# Substitutions in a nanobody modelled against a SPOR domain protein

Target, a SPOR domain-containing protein from Candidatus Schekmanbacteria (possibly a single domain): MKNSYYTVKVAIFTISKFADSQYESLKKKGYDVYIETVGGFGRKKSYTVGVGEFKSKVEAEKIAETIRTMERLKAEVIDIRF

Starting nanobody (VHH): QVQLQESGGGLVQPGGSLRLSCAASGRTEIRYPMSWFRQAPGKEREFVATAGVLGTVLFYADSVQGRFTVSRDNAKNTVYLQMNSLKPEDTAVYYCAIRLLMERPGEYVYWGQGTQVTVSS

Folding the sequences together gives this model.
């Protein structure tokens, strides 16, 4: 499949309110942050806080490193396929 | 449960234009990649276009590249498909769809009801 992009996963929460808090904190600092719901439909539901979307892994890694160093958060580049 | 509502289909002459909309209900901070698919009579449903979760990364099927533009307005949870230079081959029911992603590329969770696009003289 050629249809994919990269994003930076910052956190996974099982409680929506915690994801909302992380989202608001990062949004306030100017990051292109979003929440994605993962699971459900007979599986455990969680909320992933993600930052950005990129066609280039290199661009995503650059943002991930900024998050690790400036915000002192875990950051992992992941491949979103569709 | 998420609901998707398409609109904007209709009858148009070859060379004409239509703009499709797909509105998703839900919180504006919760995002999914939103995709357009189409299905012509007697054919398998095929991919048309996708807007990434933030609407800044866009993908198109080769058959529509340069003619169709996908965009999204995250404040409205709405995705648009601007279809220009329409051809009879574009005649189909157009669906919007959402995937639950992380690394599950084969599962589409929510589909709209579809909107008919007919390109005919």
């Amino acid at each position: 499949m050629k249809n994919s992009y990269y994003t930076v996963k910052v956190a996974i929460f099982t409680i929506s309110k915690f994801a909302d808090s992380q989202y608001e904190s990062l949004k306030k600092k100017g990051y292109d942050v979003y929440i994605e719901t993962v699971g459900g439909f007979g599986r455990k539901k969680s909320y992933t806080v993600g930052v950005g979307e990129f066609k280039s892994k290199v661009e995503a890694e650059k943002i991930a490193e900024t998050i690790r160093t400036m915000e002192r958060l875990k950051a992992e580049v992941i491949d979103i396929r569709f | 449960q998420v609901q998707l509502q398409e609109s904007g289909g209709g009858l148009v002459q070859p060379g004409g234009s239509l703009r499709l909309s797909c509105a998703a209900s839900g919180r504006t901070e919760i995002r999914y990649p939103m995709s357009w698919f189409r299905q012509a009579p007697g054919k398998e449903r095929e991919f048309v276009a996708t807007a990434g979760v933030l609407g800044t990364v866009l993908f198109y099927a080769d058959s529509v590249q340069g003619r169709f533009t996908v965009s999204r307005d995250n404040a409205k949870n709405t995705v648009y498909l601007q279809m220009n230079s329409l051809k009879p081959e574009d005649t189909a029911v157009y669906y919007c769809a959402i995937r639950l992603l992380m690394e599950r590329p084969g599962e589409y969770v929510y589909w709209g009801q579809g909107t008919q696009v007919t390109v005919s003289s």

The site lay mainly on the target's strands and loops. In the starting design, the binder's CDR1 paired backbone to backbone with target I35 and reached a helix at S16, D20 and Y23. CDR2 gathered around target Y5 and E53, while CDR3 met target E36, I78, I80 and F82.

All structures and binding outcomes here were estimated by computation, and none was measured. Residues are numbered sequentially along each chain, without an antibody numbering scheme. Every substitution was made in the binder, and each mutant was compared with its parent, the best design up to that point.

## 1. G52D

Binder G52, in CDR2, only grazed target Y5 and E53. With aspartate there, predicted affinity fell far below the parent's. The mutant could not be placed reliably on the target, so its contacts were unknown. Glycine needs little room and permits unusual backbone angles, and the loop may have depended on either property.

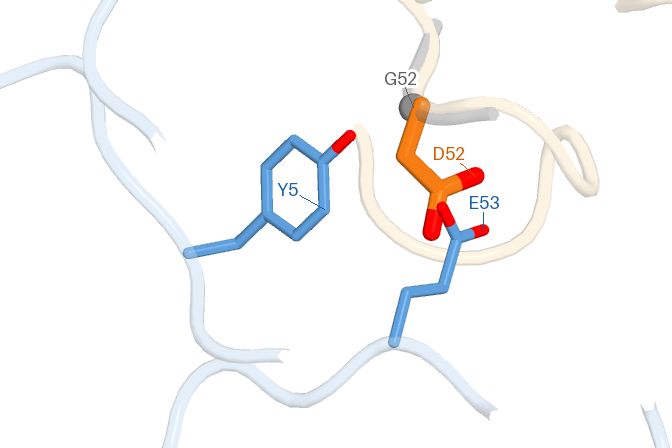
G52D laid onto the parent's pose near target Y5 and E53, with the old side chain gray, the new one orange and target residues blue. Each close-up shows one of several predicted models, with close polar atoms joined by dashes; the text counts only contacts that most of the models share.

## 2. M102N

Binder M102, in CDR3, packed against target T48 and I78. The predicted outcome of M102N for target engagement was essentially no change, and the parent was kept. The shorter, polar asparagine just brushed I78. Elsewhere, a backbone hydrogen bond formed between binder V53 and target Y5, while one between binder L58 and target K55 disappeared. Methionine's packing apparently contributed little in this setting.

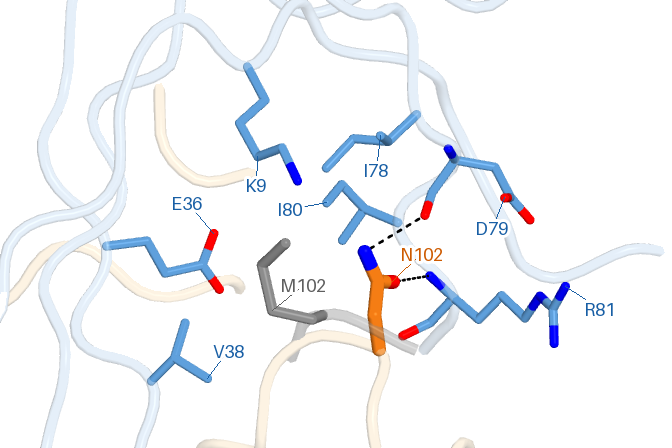
M102N with nearby target residues, including K9, E36, I78 and I80.

## 3. R99E

Binder R99, in CDR3, rested against target F82. The computed change in binding for R99E was a decrease. Glutamate held no stable contact with the target, although binder Y32 now packed on target E36. Arginine's long, positively charged side chain can lie along an aromatic ring, and a shorter acid was probably a poor substitute.

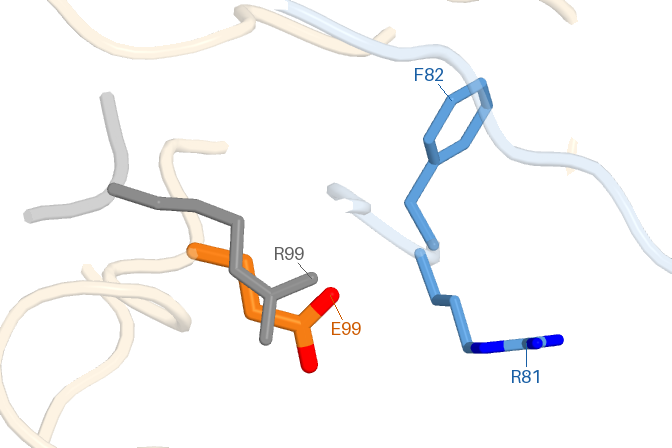
R99E beside target R81 and F82.

## 4. G52F

Binder G52, with its light touch on target Y5 and E53, was next replaced by phenylalanine. The model gave looser binding, and no dependable pose emerged. Since an uncharged ring also fared badly, aspartate's charge was unlikely to be the whole explanation. Crowding or a distorted loop could account for both results.

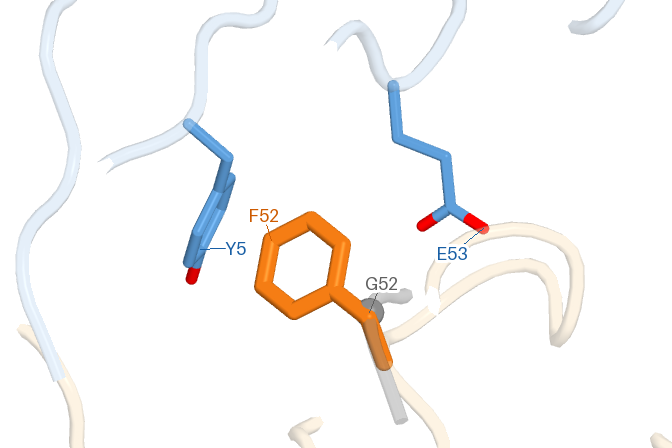
G52F near target Y5 and E53.

## 5. F59V

Binder F59, in CDR2, spread across target N3, S4, Y5, K55 and F82. Introducing valine was predicted to weaken binding. Of those five residues, valine reached only N3 and Y5. New packing of binder F47 on target F82, and of binder M102 on target Y34 and E36, did not compensate. Valine was hydrophobic but probably too small to span this patch.

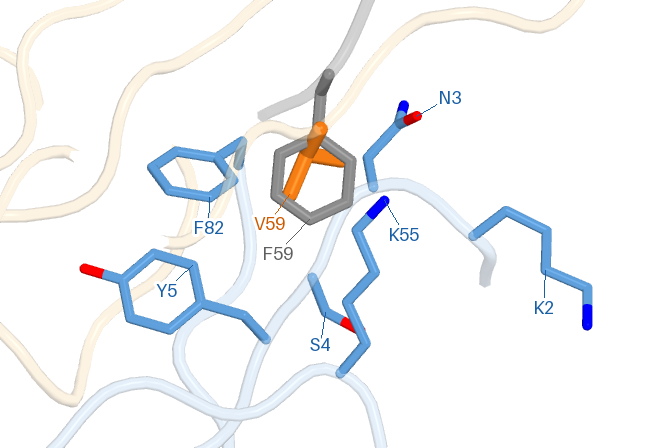
F59V among target N3, S4, Y5, K55 and F82.

## 6. F59Q

The same binder ring, lying between target Y5, K55 and F82, was changed to glutamine. Predicted affinity was compromised, and the mutant's position on the target was too uncertain for contacts to be assigned. Together with F59V, this suggested that the patch preferred a broad aromatic face to either a small hydrophobe or a flexible polar chain.

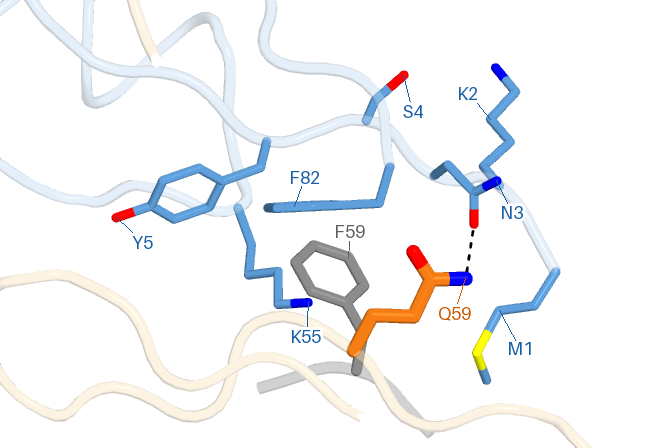
F59Q with surrounding target residues, including N3, Y5, K55 and F82.

## 7. E29F

Binder E29, in CDR1, packed on target Y23, shared a backbone hydrogen bond with target I35 and sat near the like charge of target D20. With phenylalanine, predicted affinity stayed near that of the parent, which was retained. The ring made only glancing contact with I35, while binder Y32 gained packing on target E36 and binder M102 on target I80. Relief of charge repulsion may have helped offset the lost contacts.

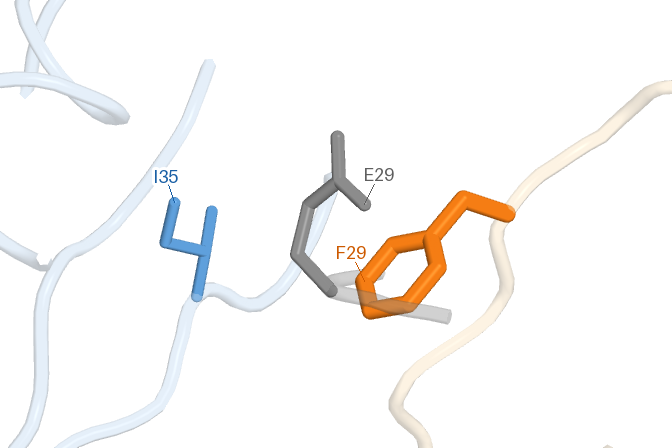
E29F near target I35, with the parent laid onto the mutant's pose.

## 8. T56M

Binder T56, in CDR2, packed on target E53 and made both backbone and side-chain hydrogen bonds to it. The predicted outcome of T56M was improved engagement, and this mutant became the parent.

Methionine kept the packing and the backbone bond, so threonine's hydroxyl was apparently dispensable. Binder Y32 and L100 gained packing on target E36 and V38, respectively. However, binder L58 lost its bond to target K55, and binder E29 approached the like charge of target E24. The gain may have come from this wider resettling, since the local contacts did not explain it.

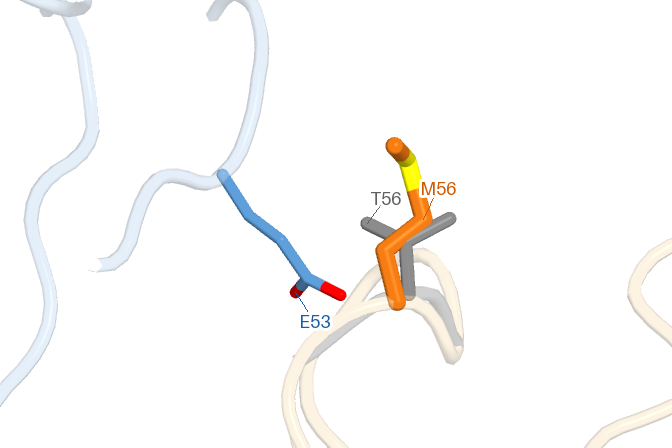
T56M against target E53.

## 9. L101I

In the new parent, binder L101 in CDR3 packed on target Y34 and I80 and made a backbone hydrogen bond to target E36. The computed change for L101I was an increase in binding, and the substitution was carried forward with T56M. Isoleucine made the same contacts, leaving the cause unclear. Its branch close to the backbone favors an extended conformation and may have steadied the loop.

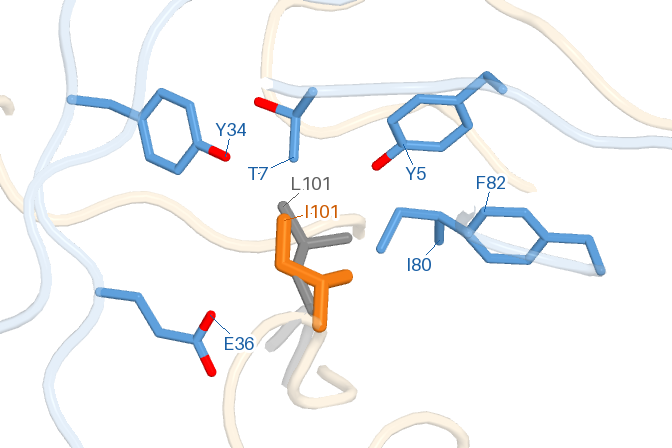
L101I among target residues including Y34, E36 and I80.

## 10. M102F

Binder M102 by now packed on target K9, Y34, E36 and T48, with a backbone hydrogen bond to E36. Introducing phenylalanine gave tighter predicted binding, and the parent became T56M/L101I/M102F.

The ring kept all of methionine's contacts and added target T7, G50 and I78. A flat, rigid side chain probably covered this face of the target's strands more completely. The earlier tolerance of asparagine had therefore not meant that the position had nothing to offer.

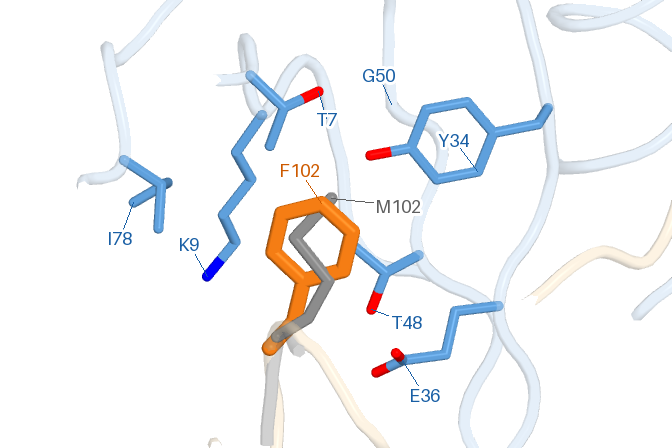
M102F against target T7, K9, Y34, E36, T48, G50 and I78.

## 11. R31P

Binder R31, in CDR1, packed on target Y34 and paired through its backbone with target I35. Placing proline there was predicted to make binding much weaker.

Proline scarcely reached I35. Binder E29 lost its contacts with target Y23 and I35, while binder R27 lost its salt bridge to target D20 and lay near the like charge of target K45. New packing at target E53 and F82 did not make up the difference. Removing arginine's support on Y34 may have dislodged CDR1, with proline's constrained backbone a possible further burden.

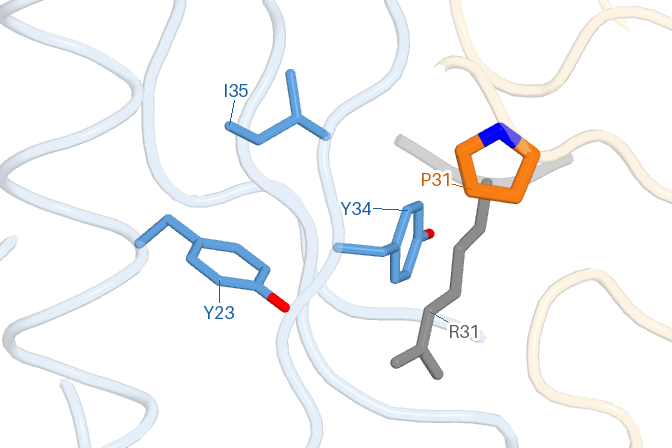
R31P near target Y23, Y34 and I35.

## 12. F102Y

Binder F102 covered the patch formed by target T7, K9, Y34, E36, T48, G50 and I78. Predicted affinity for F102Y was essentially unaltered, so phenylalanine stayed. Tyrosine added a hydrogen bond to Y34 and kept the backbone bond to E36, but no longer packed on T7 or G50. The polar gain and the packing loss may have cancelled.

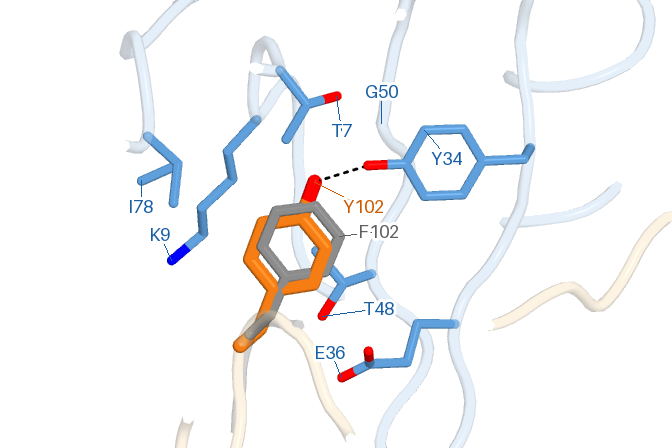
F102Y against target T7, K9, Y34, E36, T48, G50 and I78.

## 13. R31L

Binder R31, which lay on target Y34 and bonded to the backbone of target I35, was changed to leucine. Predicted affinity dropped far below the parent's. Leucine formed no lasting contact, and binder R27 and E29 again lost their hold on target D20, Y23 and I35. Because leucine has an ordinary backbone, proline's peculiarities could not explain both losses. The arginine side chain itself probably helped seat CDR1.

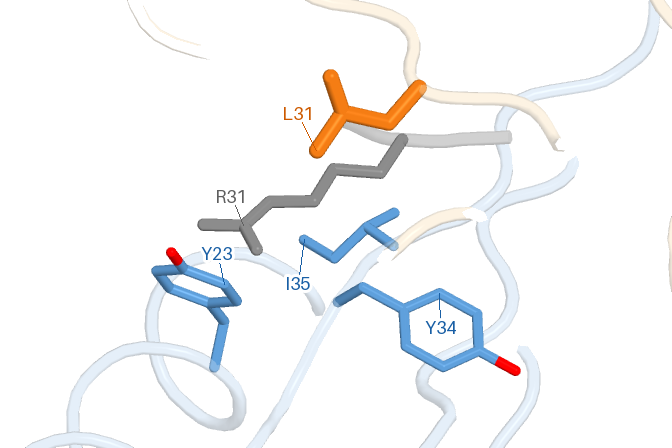
R31L near target Y23, Y34 and I35.

## 14. L100H

Binder L100, in CDR3, packed on target E36 and V38. The predicted outcome of L100H was a loss of engagement. Histidine retained only V38, and binder E103 lost its backbone hydrogen bond to E36, although binder Q1 gained packing on target F41. The more polar ring probably fitted less well than leucine and disturbed the neighboring backbone.

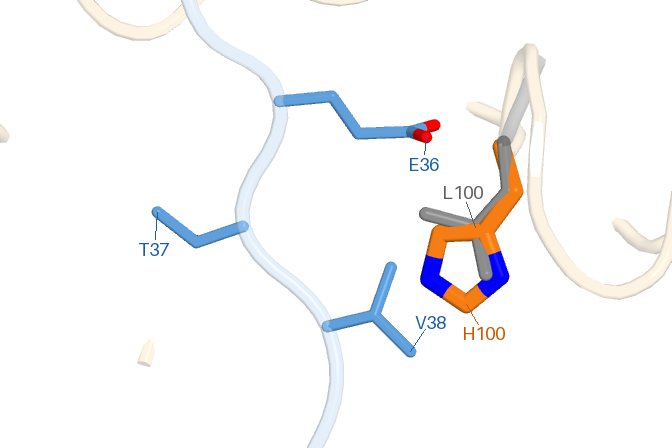
L100H beside target E36, T37 and V38.

## 15. G52E

Binder G52, which had skimmed target Y5 and E53, was replaced by glutamate. The computed change in binding was a large decrease.

Glutamate packed on target Y5 and hydrogen-bonded to it, and binder L54 gained contact with target D32. Yet CDR1 lost its salt bridge to target D20, its packing on Y23 and one backbone link to I35. Accommodating a side chain here may have shifted the whole binder. Both acids fared worse against their parents than phenylalanine had, so repulsion from target E53 may have added to the cost.

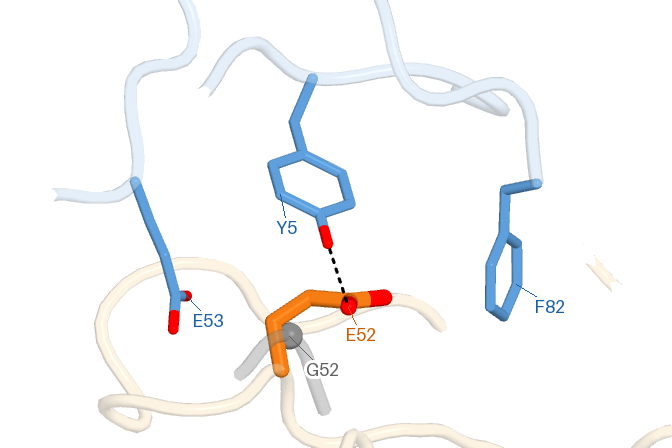
G52E near target Y5, E53 and F82.

## 16. T50S

Binder T50, in CDR2, packed on target F82. With serine introduced, modelled binding held steady, and threonine was retained. Serine still reached F82, suggesting that threonine's methyl group mattered little. Binder V53 and E103 lost backbone bonds to target Y5 and E36, respectively, and binder F59 lost contact with target S4, all without evident cost.

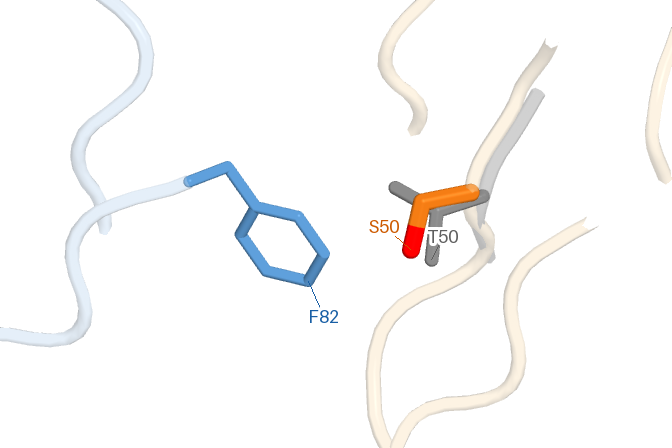
T50S beside target F82.

## 17. E29M

Binder E29 packed on target Y23 and paired with the backbone of target I35. Methionine at this position was predicted to leave binding about the same, and the parent stood. It preserved both contacts and added packing on I35, while binder R27 gained a hydrogen bond to target S16. As with E29F, the identity of this side chain seemed to matter little.

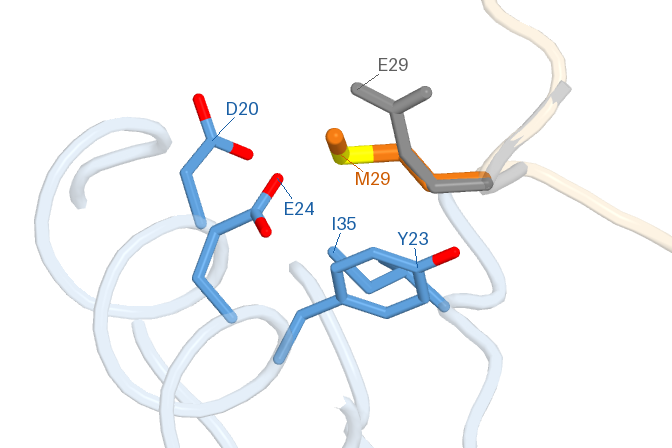
E29M among target D20, Y23, E24 and I35.

## The resulting design and the target's preferences

The best design was T56M/L101I/M102F, which had a confidently modelled interface and was predicted to bind far better than the starting nanobody.

Final sequence: QVQLQESGGGLVQPGGSLRLSCAASGRTEIRYPMSWFRQAPGKEREFVATAGVLGMVLFYADSVQGRFTVSRDNAKNTVYLQMNSLKPEDTAVYYCAIRLIFERPGEYVYWGQGTQVTVSS

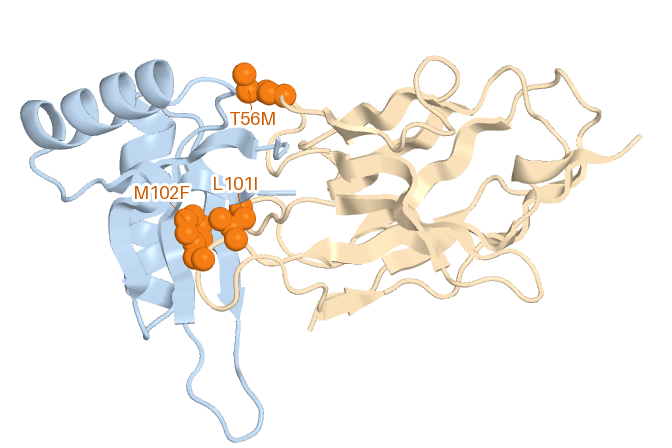
The final complex, with the target pale blue, the binder pale orange and the side chains that differ from the start as orange spheres.

The predictions favored a binder that made backbone hydrogen bonds to target I35, E36 and E53 and supported them with well-fitted side chains. In CDR3, that meant arginine at 99 against target F82, leucine at 100 against target V38, isoleucine at 101 against target Y34 and I80, and phenylalanine or tyrosine at 102 over target K9, T48 and I78. In CDR2, they favored glycine at 52, methionine at 56 beside target E53, and phenylalanine at 59 across target Y5 and F82. CDR1 did best with arginine at 31 on target Y34, whereas binder positions 29 and 50 tolerated the replacements tried.

The changes to avoid, on these predictions, were acidic or bulky side chains at binder position 52, proline or leucine at 31, valine or glutamine at 59, glutamate at 99 and histidine at 100. An added hydrogen bond alone did not ensure a predicted gain, and each new contact had to be weighed against those lost across the interface.